The binder covers a surface of the anti-sigma F factor from Clostridium botulinum that combines an exposed strand edge with neighboring helices, where acidic side chains lie beside hydrophobic ones. It is a 63-residue minibinder built from two strands and two helices. All structures and outcomes described here come from computer models, and none has been checked by experiment.

Target sequence: MYENKMNLEFVSKSQNEAFARVAVAAFIAQLDPTIDEISDVKTAVSEAVTNSIIHGYENKEDGIIKIEVEICDGEVTIEITDNGKGIEDIPKVMEPLYTSRPDLERSGMGFTVMETFMDGLLVESEKEKGTRVRMKKKFNILS

Starting binder sequence: MKIRYEVDRDASSPARIELREEMRRLRREAEEAGVPEELARRLIRAAAAALQSDGSGRVEVER

In silico complex, binder last:
């Protein structure tokens, strides 16, 4: 049984989105993923962190974003947590192109993209307390 | 009020495998063409929405 865990914490500056996806990709590299699998995770992490920056913290740069990554027997669990404004209407935000801030982001909140590239998605949110996004992906372990 | 949304996909489904592969190809093509990142994100989101054929998510509301 192989287990590993990593935690990241950073402020909600837009520059940190690229750092976050690269850091997560570097951590999961120990599973020898394919290029497509790494790209899938980077894309999903990018969408989740962008949601925290734009929709959670409304581009304020002093919010805290936490990422926890766990590996257990080839399954990766990625959990991204913010303490921003939260989501009031999950059915509405799950519509593919819905956005709570069209003046900041016009292409939706990316949950459909996360669902496409990951194997599981759990979103928990409470108004004025923040949002937690948990994604899971099983990697091909053929060795 | 606490809201919870959960999706658990069957990764072996032929339809889900095909959707993922099409989206991977689009992502690669946008990157190779040098599409600006913001436009590429809009294209990927629109394509995912257009290709999505079922809604398997569940929503729970707690008071």
């Amino acid at each position: 049984m192989y287990e590993n865990k990593m935690n990241l914490e950073f402020v909600s500056k837009s520059q940190n989105e690229a750092f976050a996806r690269v850091a997560v990709a570097a951590f999961i590299a120990q599973l020898d993923p394919t290029i497509d699998e790494i790209s899938d995770v980077k894309t999903a992490v990018s969408e989740a962190v962008t949601n925290s920056i734009i929709h959670g913290y409304e581009n304020k740069e002093d919010g805290i974003i936490k990422i926890e990554v766990e590996i257990c027997d080839g399954e990766v669990t990625i959990e991204i947590t913010d303490n921003g404004k939260g989501i009031e209407d999950i059915p509405k935000v799950m519509e593919p192109l819905y956005t709570s801030r069209p003046d900041l982001e016009r292409s939706g909140m990316g949950f459909t993209v996360m669902e496409t590239f990951m194997d599981g998605l759990l979103v928990e949110s409470e108004k004025e307390k923040g949002t937690r996004v948990r994604m899971k992906k099983k990697f091909n372990i053929l060795s | 009020m606490k809201i919870r949304y959960e999706v658990d996909r069957d990764a072996s489904s032929p339809a889900r495998i095909e959707l993922r592969e099409e989206m991977r190809r689009l992502r690669r093509e946008a990157e190779e063409a040098g599409v600006p990142e913001e436009l590429a994100r809009r294209l990927i989101r629109a394509a995912a929405a257009a290709l999505q054929s079922d809604g398997s998510g569940r929503v729970e509301v707690e008071r």

At the outset, the binder's first strand pairs with the target's backbone from Asp119 to Ser125. Its first helix faces target Asp36, Asp40, Thr116 and Phe117, and its second faces Glu47, Thr112 and Val113. Every mutation is in the binder, and each mutant is made from and compared with the best design so far.

What happens with Arg9 to Tyr, Arg42 to Gln and Arg45 to Tyr? The modelled interface deteriorates. On the first strand, Tyr9 keeps the backbone bond to target Asp119 but reduces the salt bridge with Glu115 to a hydrogen bond. On the second helix, Tyr45 does likewise at target Glu47 and spreads over Ser107, Gly108 and Gly110, while Gln42 makes only slight contact. Binder Ile44 and Ala48 lose touch with target Val113 and Thr112, so the bulky ring at 45 may disturb the helix's fit.

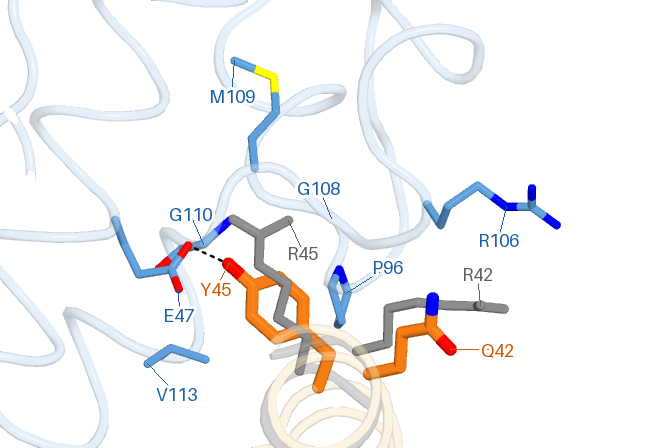
Arg45 to Tyr and Arg42 to Gln near target Glu47, Gly108, Gly110 and Val113, with old side chains in gray, new ones in orange and target residues in blue. Each close-up shows one of several predicted models, with close polar atoms joined by dashes; the text follows the consensus of the predictions, so the two can differ.

How about Tyr5 to Trp, Glu38 to Gln and Ala49 to Asp? The predicted effect is neutral, and the starting design stays. Trp5 preserves strand pairing with target Val123, exchanging the hydrogen bond to Glu115 for packing against Phe111. In the second helix, Asp49 gains a hydrogen bond to target Thr112, and position 38 remains out of contact. Gains and losses may simply cancel.

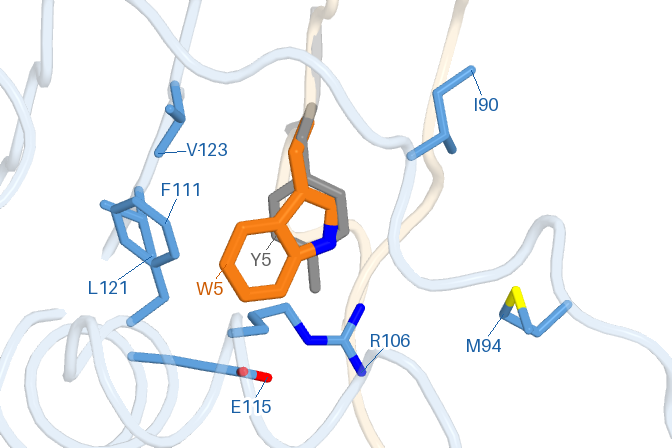
Tyr5 to Trp among target Phe111, Glu115 and Val123.

What follows from Arg27 to Ile and Arg41 to Glu? This mutant is expected to be a much weaker binder, and it cannot be placed reliably on the target. Arg27, in the first helix, formed a salt bridge with target Asp40, hydrogen-bonded to Ser39 and Thr43, and lay against Phe117. Arg41, in the second, paired with target Glu47. Isoleucine cannot supply those polar bonds, and glutamate would probably be repelled by Glu47.

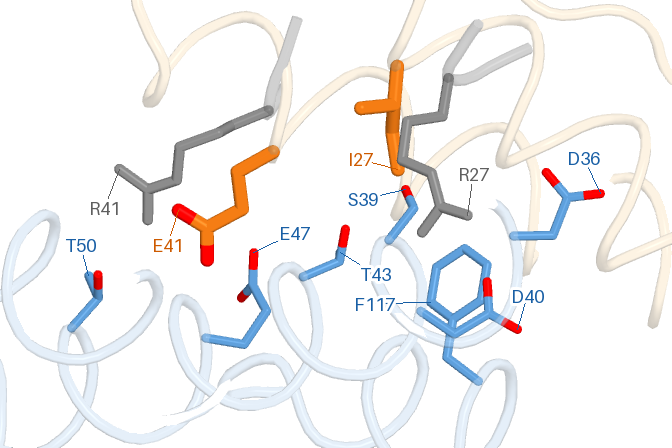
Arg27 to Ile and Arg41 to Glu facing target Asp40, Thr43, Glu47 and Phe117.

And Asp8 to Ser, Arg9 to Tyr and Ala48 to Glu? The combination is predicted to destabilize the complex severely, leaving its arrangement uncertain. Asp8 only grazed target Asp119, but Arg9 had a salt bridge to Glu115 and Ala48 rested against Thr112. Losing that bridge while putting a larger, charged group in alanine's place could explain the result.

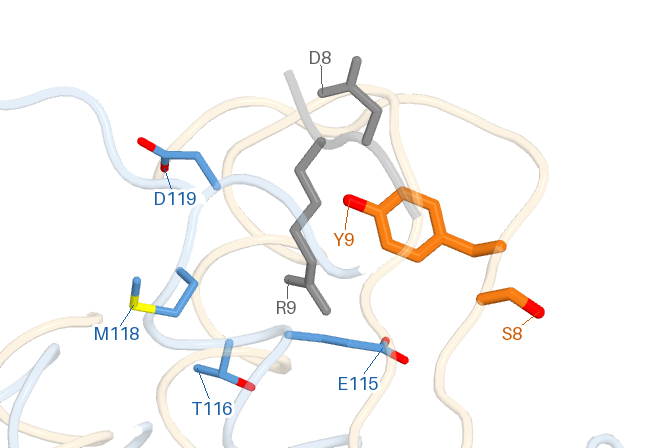
Arg9 to Tyr and Asp8 to Ser near target Glu115 and Asp119, with the mutant overlaid on the earlier design's pose.

What do Asp8 to Glu and Ala49 to Arg do? Predicted binding is essentially unchanged, so neither is kept. Glu8 brushes target Asp119 and Gly120, and Arg49 skims Glu105, Arg106 and Thr112. Both positions had only marginal contact before, and the longer side chains find no firm partner.

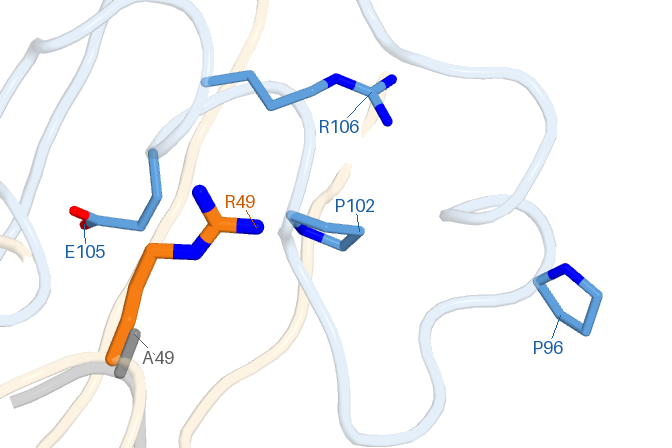
Ala49 to Arg near target Pro102, Glu105 and Arg106.

How does a mutant with Asp8 to Asn and Gly57 to Arg fare? It is predicted to bind more tightly and becomes the best design so far. The contacts do not explain why: Asn8 only grazes target Asp119 and Gly120, and position 57, on the second strand, has no consistent partner before or after. Removing a negative charge and adding a positive one may suit this acidic surface.

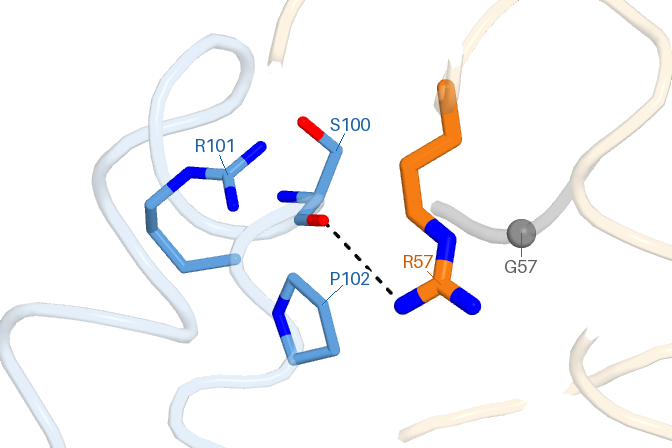
Gly57 to Arg near target Ser100, Arg101 and Pro102, with the old binder overlaid on the new pose.

What comes of Tyr5 to Phe, Val7 to Ile and Arg20 to Met? The predicted effect is negative. Phe5 gives up the hydrogen bond to target Glu115 but gains packing with Ile90, Met94 and Phe111, while Ile7 keeps valine's contacts. In the first helix, Met20 still touches target Phe117 but loses arginine's salt bridge to Asp119 and its hydrogen bonds to the Thr116 and Met118 backbone. That loss is the likeliest cause, since the Trp5 mutant also lacked the Glu115 bond without a net penalty.

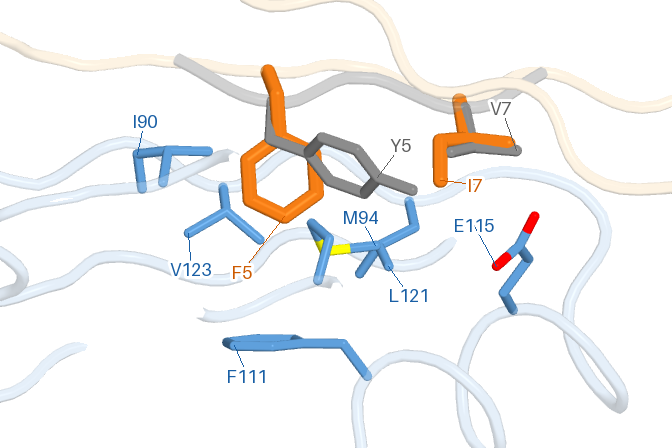
Tyr5 to Phe and Val7 to Ile beside target Ile90, Met94, Phe111 and Glu115.

What is the effect of Lys2 to Arg and Val61 to Ile? The modelled interface deteriorates sharply, and no dependable binding arrangement emerges. Lys2, on the first strand, only brushed target Ser125 and Glu126, and Val61, on the second, had no lasting contact. Those contacts cannot account for so large a change from such conservative mutations.

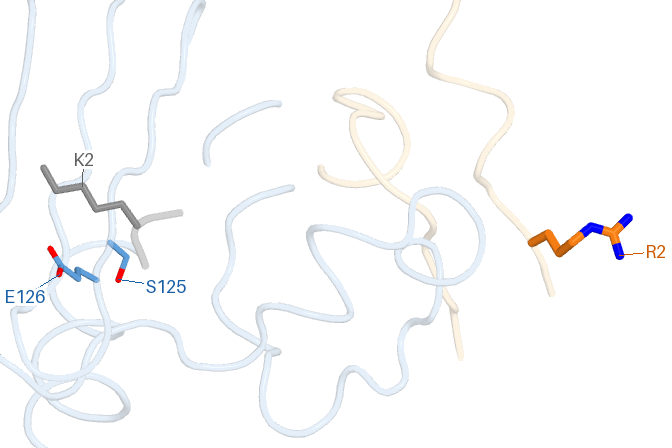
Lys2 to Arg near target Ser125 and Glu126, with the mutant overlaid on the earlier design's pose.

How about Arg45 to Phe with Gln52 to Arg? The mutant is predicted to bind much more weakly. Phe45 lies against target Glu105, Gly110 and Val113, but loses both the Glu47 salt bridge and the hydrogen bond to the Gly108 backbone. Arg52, in a loop, touches target Thr112 as glutamine did. Binder Arg41 also loses a salt bridge to target Glu17. As with tyrosine, a ring at 45 may fit poorly, and this one has no polar group to offer the nearby backbone.

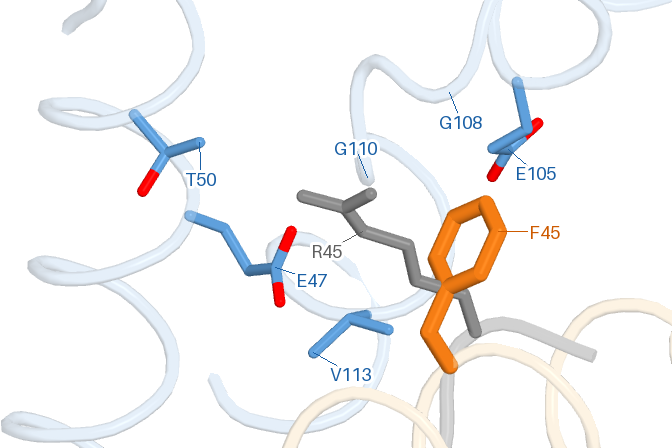
Arg45 to Phe among target Glu47, Glu105, Gly110 and Val113.

What happens with Asn8 to Tyr and Arg27 to Met? The predicted effect is strongly negative. Tyr8 loses what was only slight contact, whereas Met27 merely grazes target Thr43, giving up arginine's interactions with Ser39, Asp40 and Phe117. Together with the isoleucine mutant, this suggests that a hydrophobic chain cannot replace a charged hydrogen-bond donor at 27.

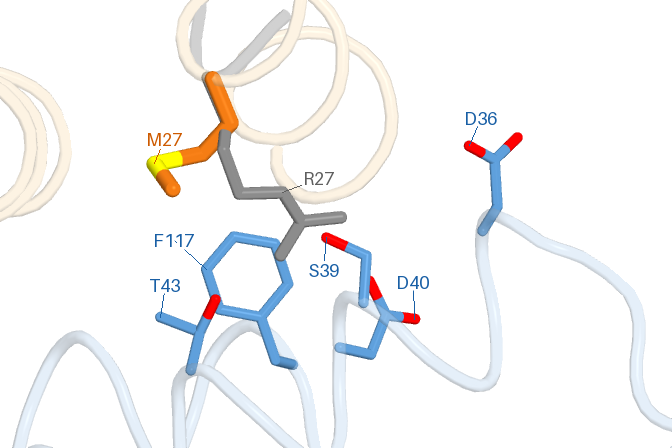
Arg27 to Met facing target Ser39, Asp40, Thr43 and Phe117.

And Arg57 to Tyr with Val61 to Ile? This mutant is expected to be a weaker binder. Neither second-strand position touches the target consistently, before or after, so the contacts offer no explanation. The lost positive charge may matter, but Ile61 also appeared in an earlier unfavorable mutant.

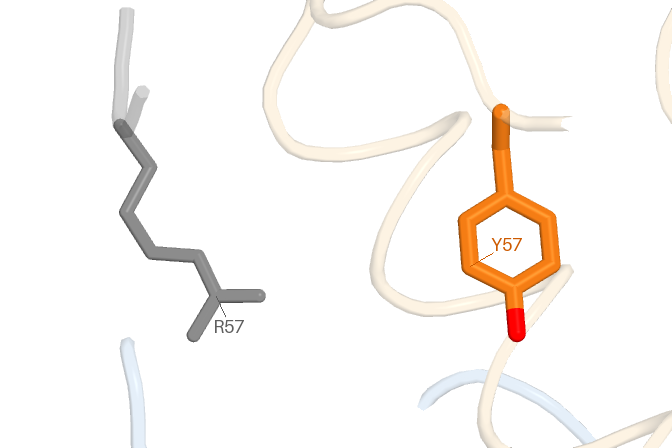
Arg57 to Tyr, with the old binder overlaid on the new pose and no target residue near enough to draw.

What results from Val7 to Ala, Arg16 to His and Arg45 to Gln? The modelled interface improves, and all three are carried forward. Ala7 retains its contact with target Glu115 and its pairing with Leu121, while His16, in the first helix, drops a hydrogen bond to the Glu115 backbone. Gln45 gives up the Glu47 salt bridge but hydrogen-bonds to the side chain of target Thr112 and the backbone of Thr112 and Val113. A slim amide seems to suit this spot better than a ring, though the credit cannot be assigned to it alone. Binder Met1 also gains a backbone bond to target Lys127.

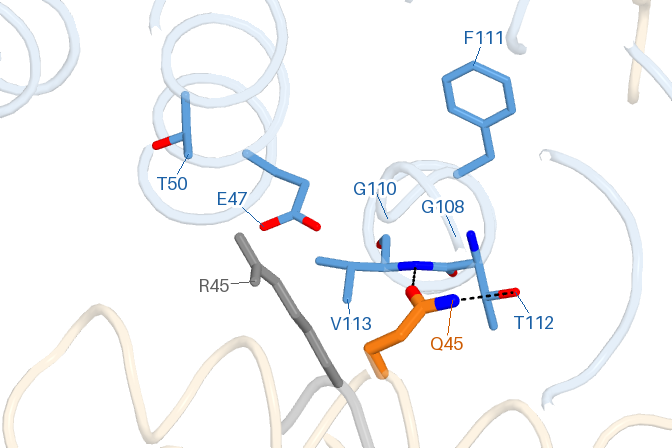
Arg45 to Gln beside target Glu47, Gly110, Thr112 and Val113.

What do Arg42 to Tyr and Ile44 to Phe bring? They are predicted to destabilize the complex considerably. In the best design so far, these second-helix residues supply a salt bridge to target Glu47 and packing against Phe117, respectively. Tyr42 finds no partner and Phe44 only skims target Val113. The lost charge, a ring too large for isoleucine's space, or both could be responsible.

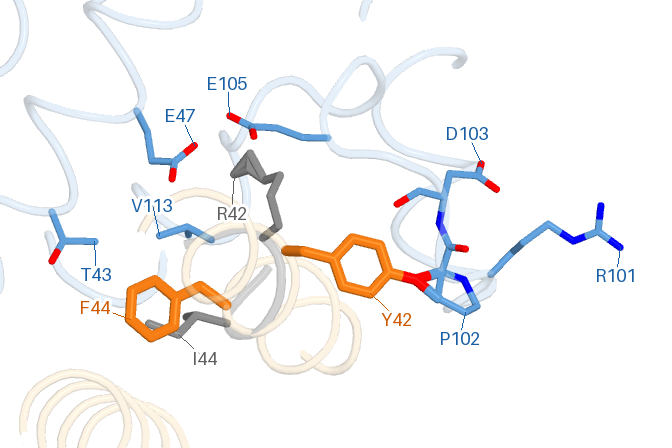
Arg42 to Tyr and Ile44 to Phe near target Thr43, Glu47 and Val113.

How do Ser12 to Arg and Val59 to Leu turn out? The predicted effect is positive, making this the best design so far. On the second strand, Leu59 keeps valine's contact with target Ile90 and reaches Met94 too, plausibly covering that hydrophobic patch better. Arg12, in a loop that was out of contact here, only brushes target Ser143. Binder His16 also gains hydrogen bonds to target Asp119 and the Met118 backbone, which may contribute.

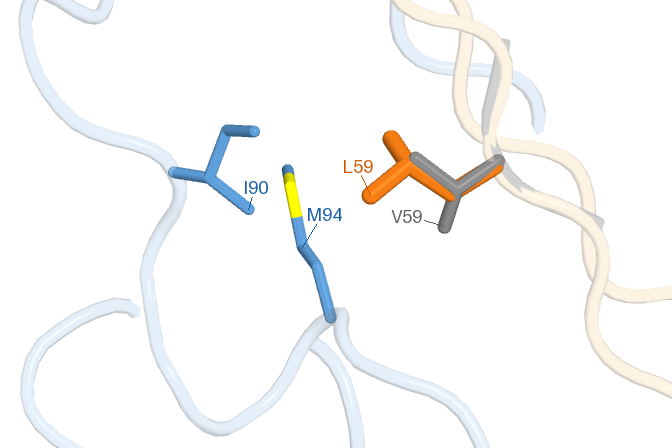
Val59 to Leu beside target Ile90 and Met94.

What about Lys2 to Glu and Arg57 to Leu? The mutant is expected to be a far weaker binder. Lys2 lay against target Glu126, whereas Glu2 sits near the like charge of Glu124. Arg57 by now has a salt bridge to target Glu115 and a hydrogen bond to Thr112, and leucine loses both. The backbone bond from binder Met1 to target Lys127 goes as well. Both mutations make the binder more negative beside target acids, a likely source of the penalty.

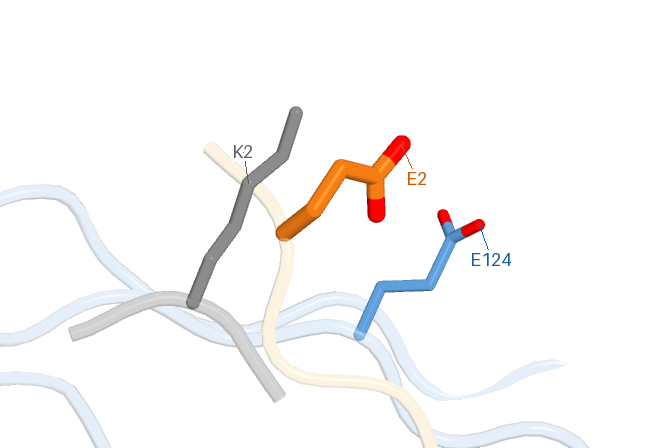
Lys2 to Glu near target Glu124, with the old binder overlaid on the new pose.

What is the outcome of Ser13 to Asp and Gln52 to Arg? The modelled interface is about as good as before, and neither is adopted. Loop position 13 stays clear of the target. Arg52 trades a hydrogen bond to target Glu115 for bonds to Thr112 and the Val93 backbone, plus packing against Tyr98, while binder Arg41 loses its bridge to target Glu17. Since Arg52 is tolerated here, Phe45 looks the likelier problem in their earlier pairing.

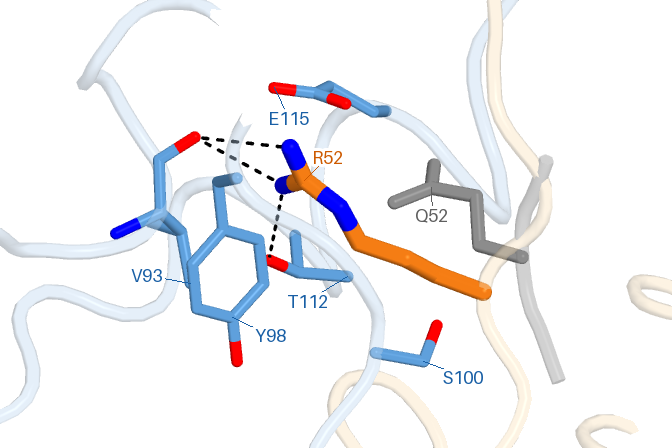
Gln52 to Arg among target Val93, Tyr98, Thr112 and Glu115.

What follows from Met1 to Gln, Leu19 to Tyr and Arg41 to Pro? The mutant is predicted to bind far more weakly, and it shifts on the target. Gln1 loses the backbone bond to target Lys127, while Tyr19 touches Thr116 as leucine did. Pro41 remains against target Thr43 and Glu47 but loses the salt bridges to Glu17 and Glu47 and a hydrogen bond to Thr50. Proline also lacks a backbone NH and may distort the second helix.

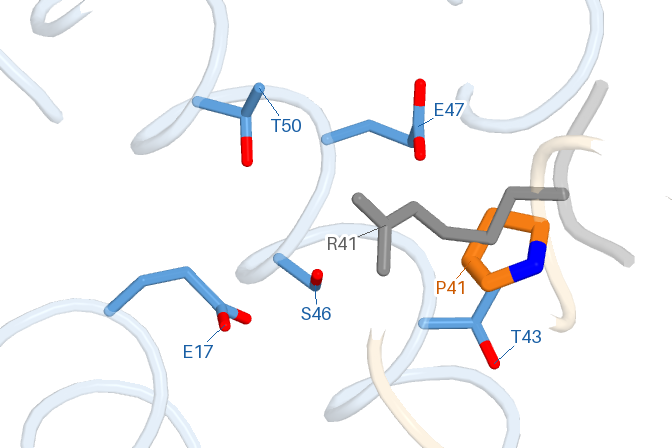
Arg41 to Pro facing target Glu17, Thr43, Glu47 and Thr50.

The best design overall carries Val7 to Ala, Asp8 to Asn, Ser12 to Arg, Arg16 to His, Arg45 to Gln, Gly57 to Arg and Val59 to Leu. It is predicted to bind much more tightly than the starting design, and its interface is modelled with confidence.

Final binder sequence: MKIRYEANRDARSPAHIELREEMRRLRREAEEAGVPEELARRLIQAAAAALQSDGSRRLEVER

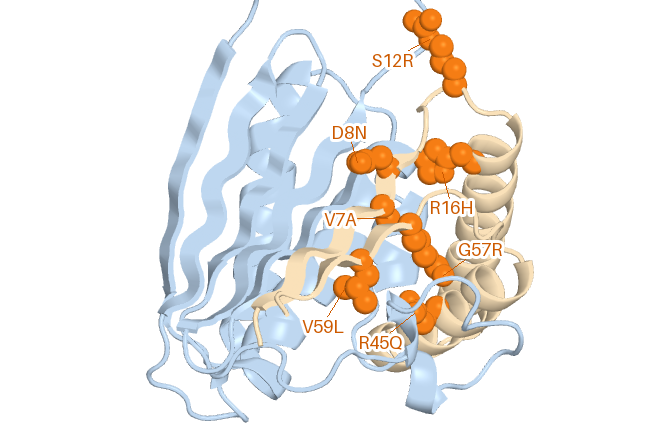
The final complex, with the target in pale blue, the binder in pale orange and side chains that differ from the start as orange spheres.

So what does this target want from a binder? The predictions favor a strand whose backbone, at binder positions 1, 3, 5, 7 and 9, pairs with the target from Lys127 back to Asp119. Around it, they favor arginines facing target acids: Arg20 at Asp119, Arg27 at Asp40, Arg41 and Arg42 at Glu47, and Arg9 and Arg57 at Glu115. They also favor a slim polar side chain such as glutamine at 45, bonding to target Thr112 and Val113, and aliphatic packing from binder Ile44 against target Phe117 and from Leu59 against Ile90 and Met94. Positions 5, 49 and 52 appear more forgiving.

The predictions argue against hydrophobic replacements for those arginines, aromatic rings at 44 or 45, glutamate at 2, 41 or 48, and proline at 41. Because the mutations came in groups, these preferences are inferred, with the firmest support where different replacements agree, as at 27 and 41.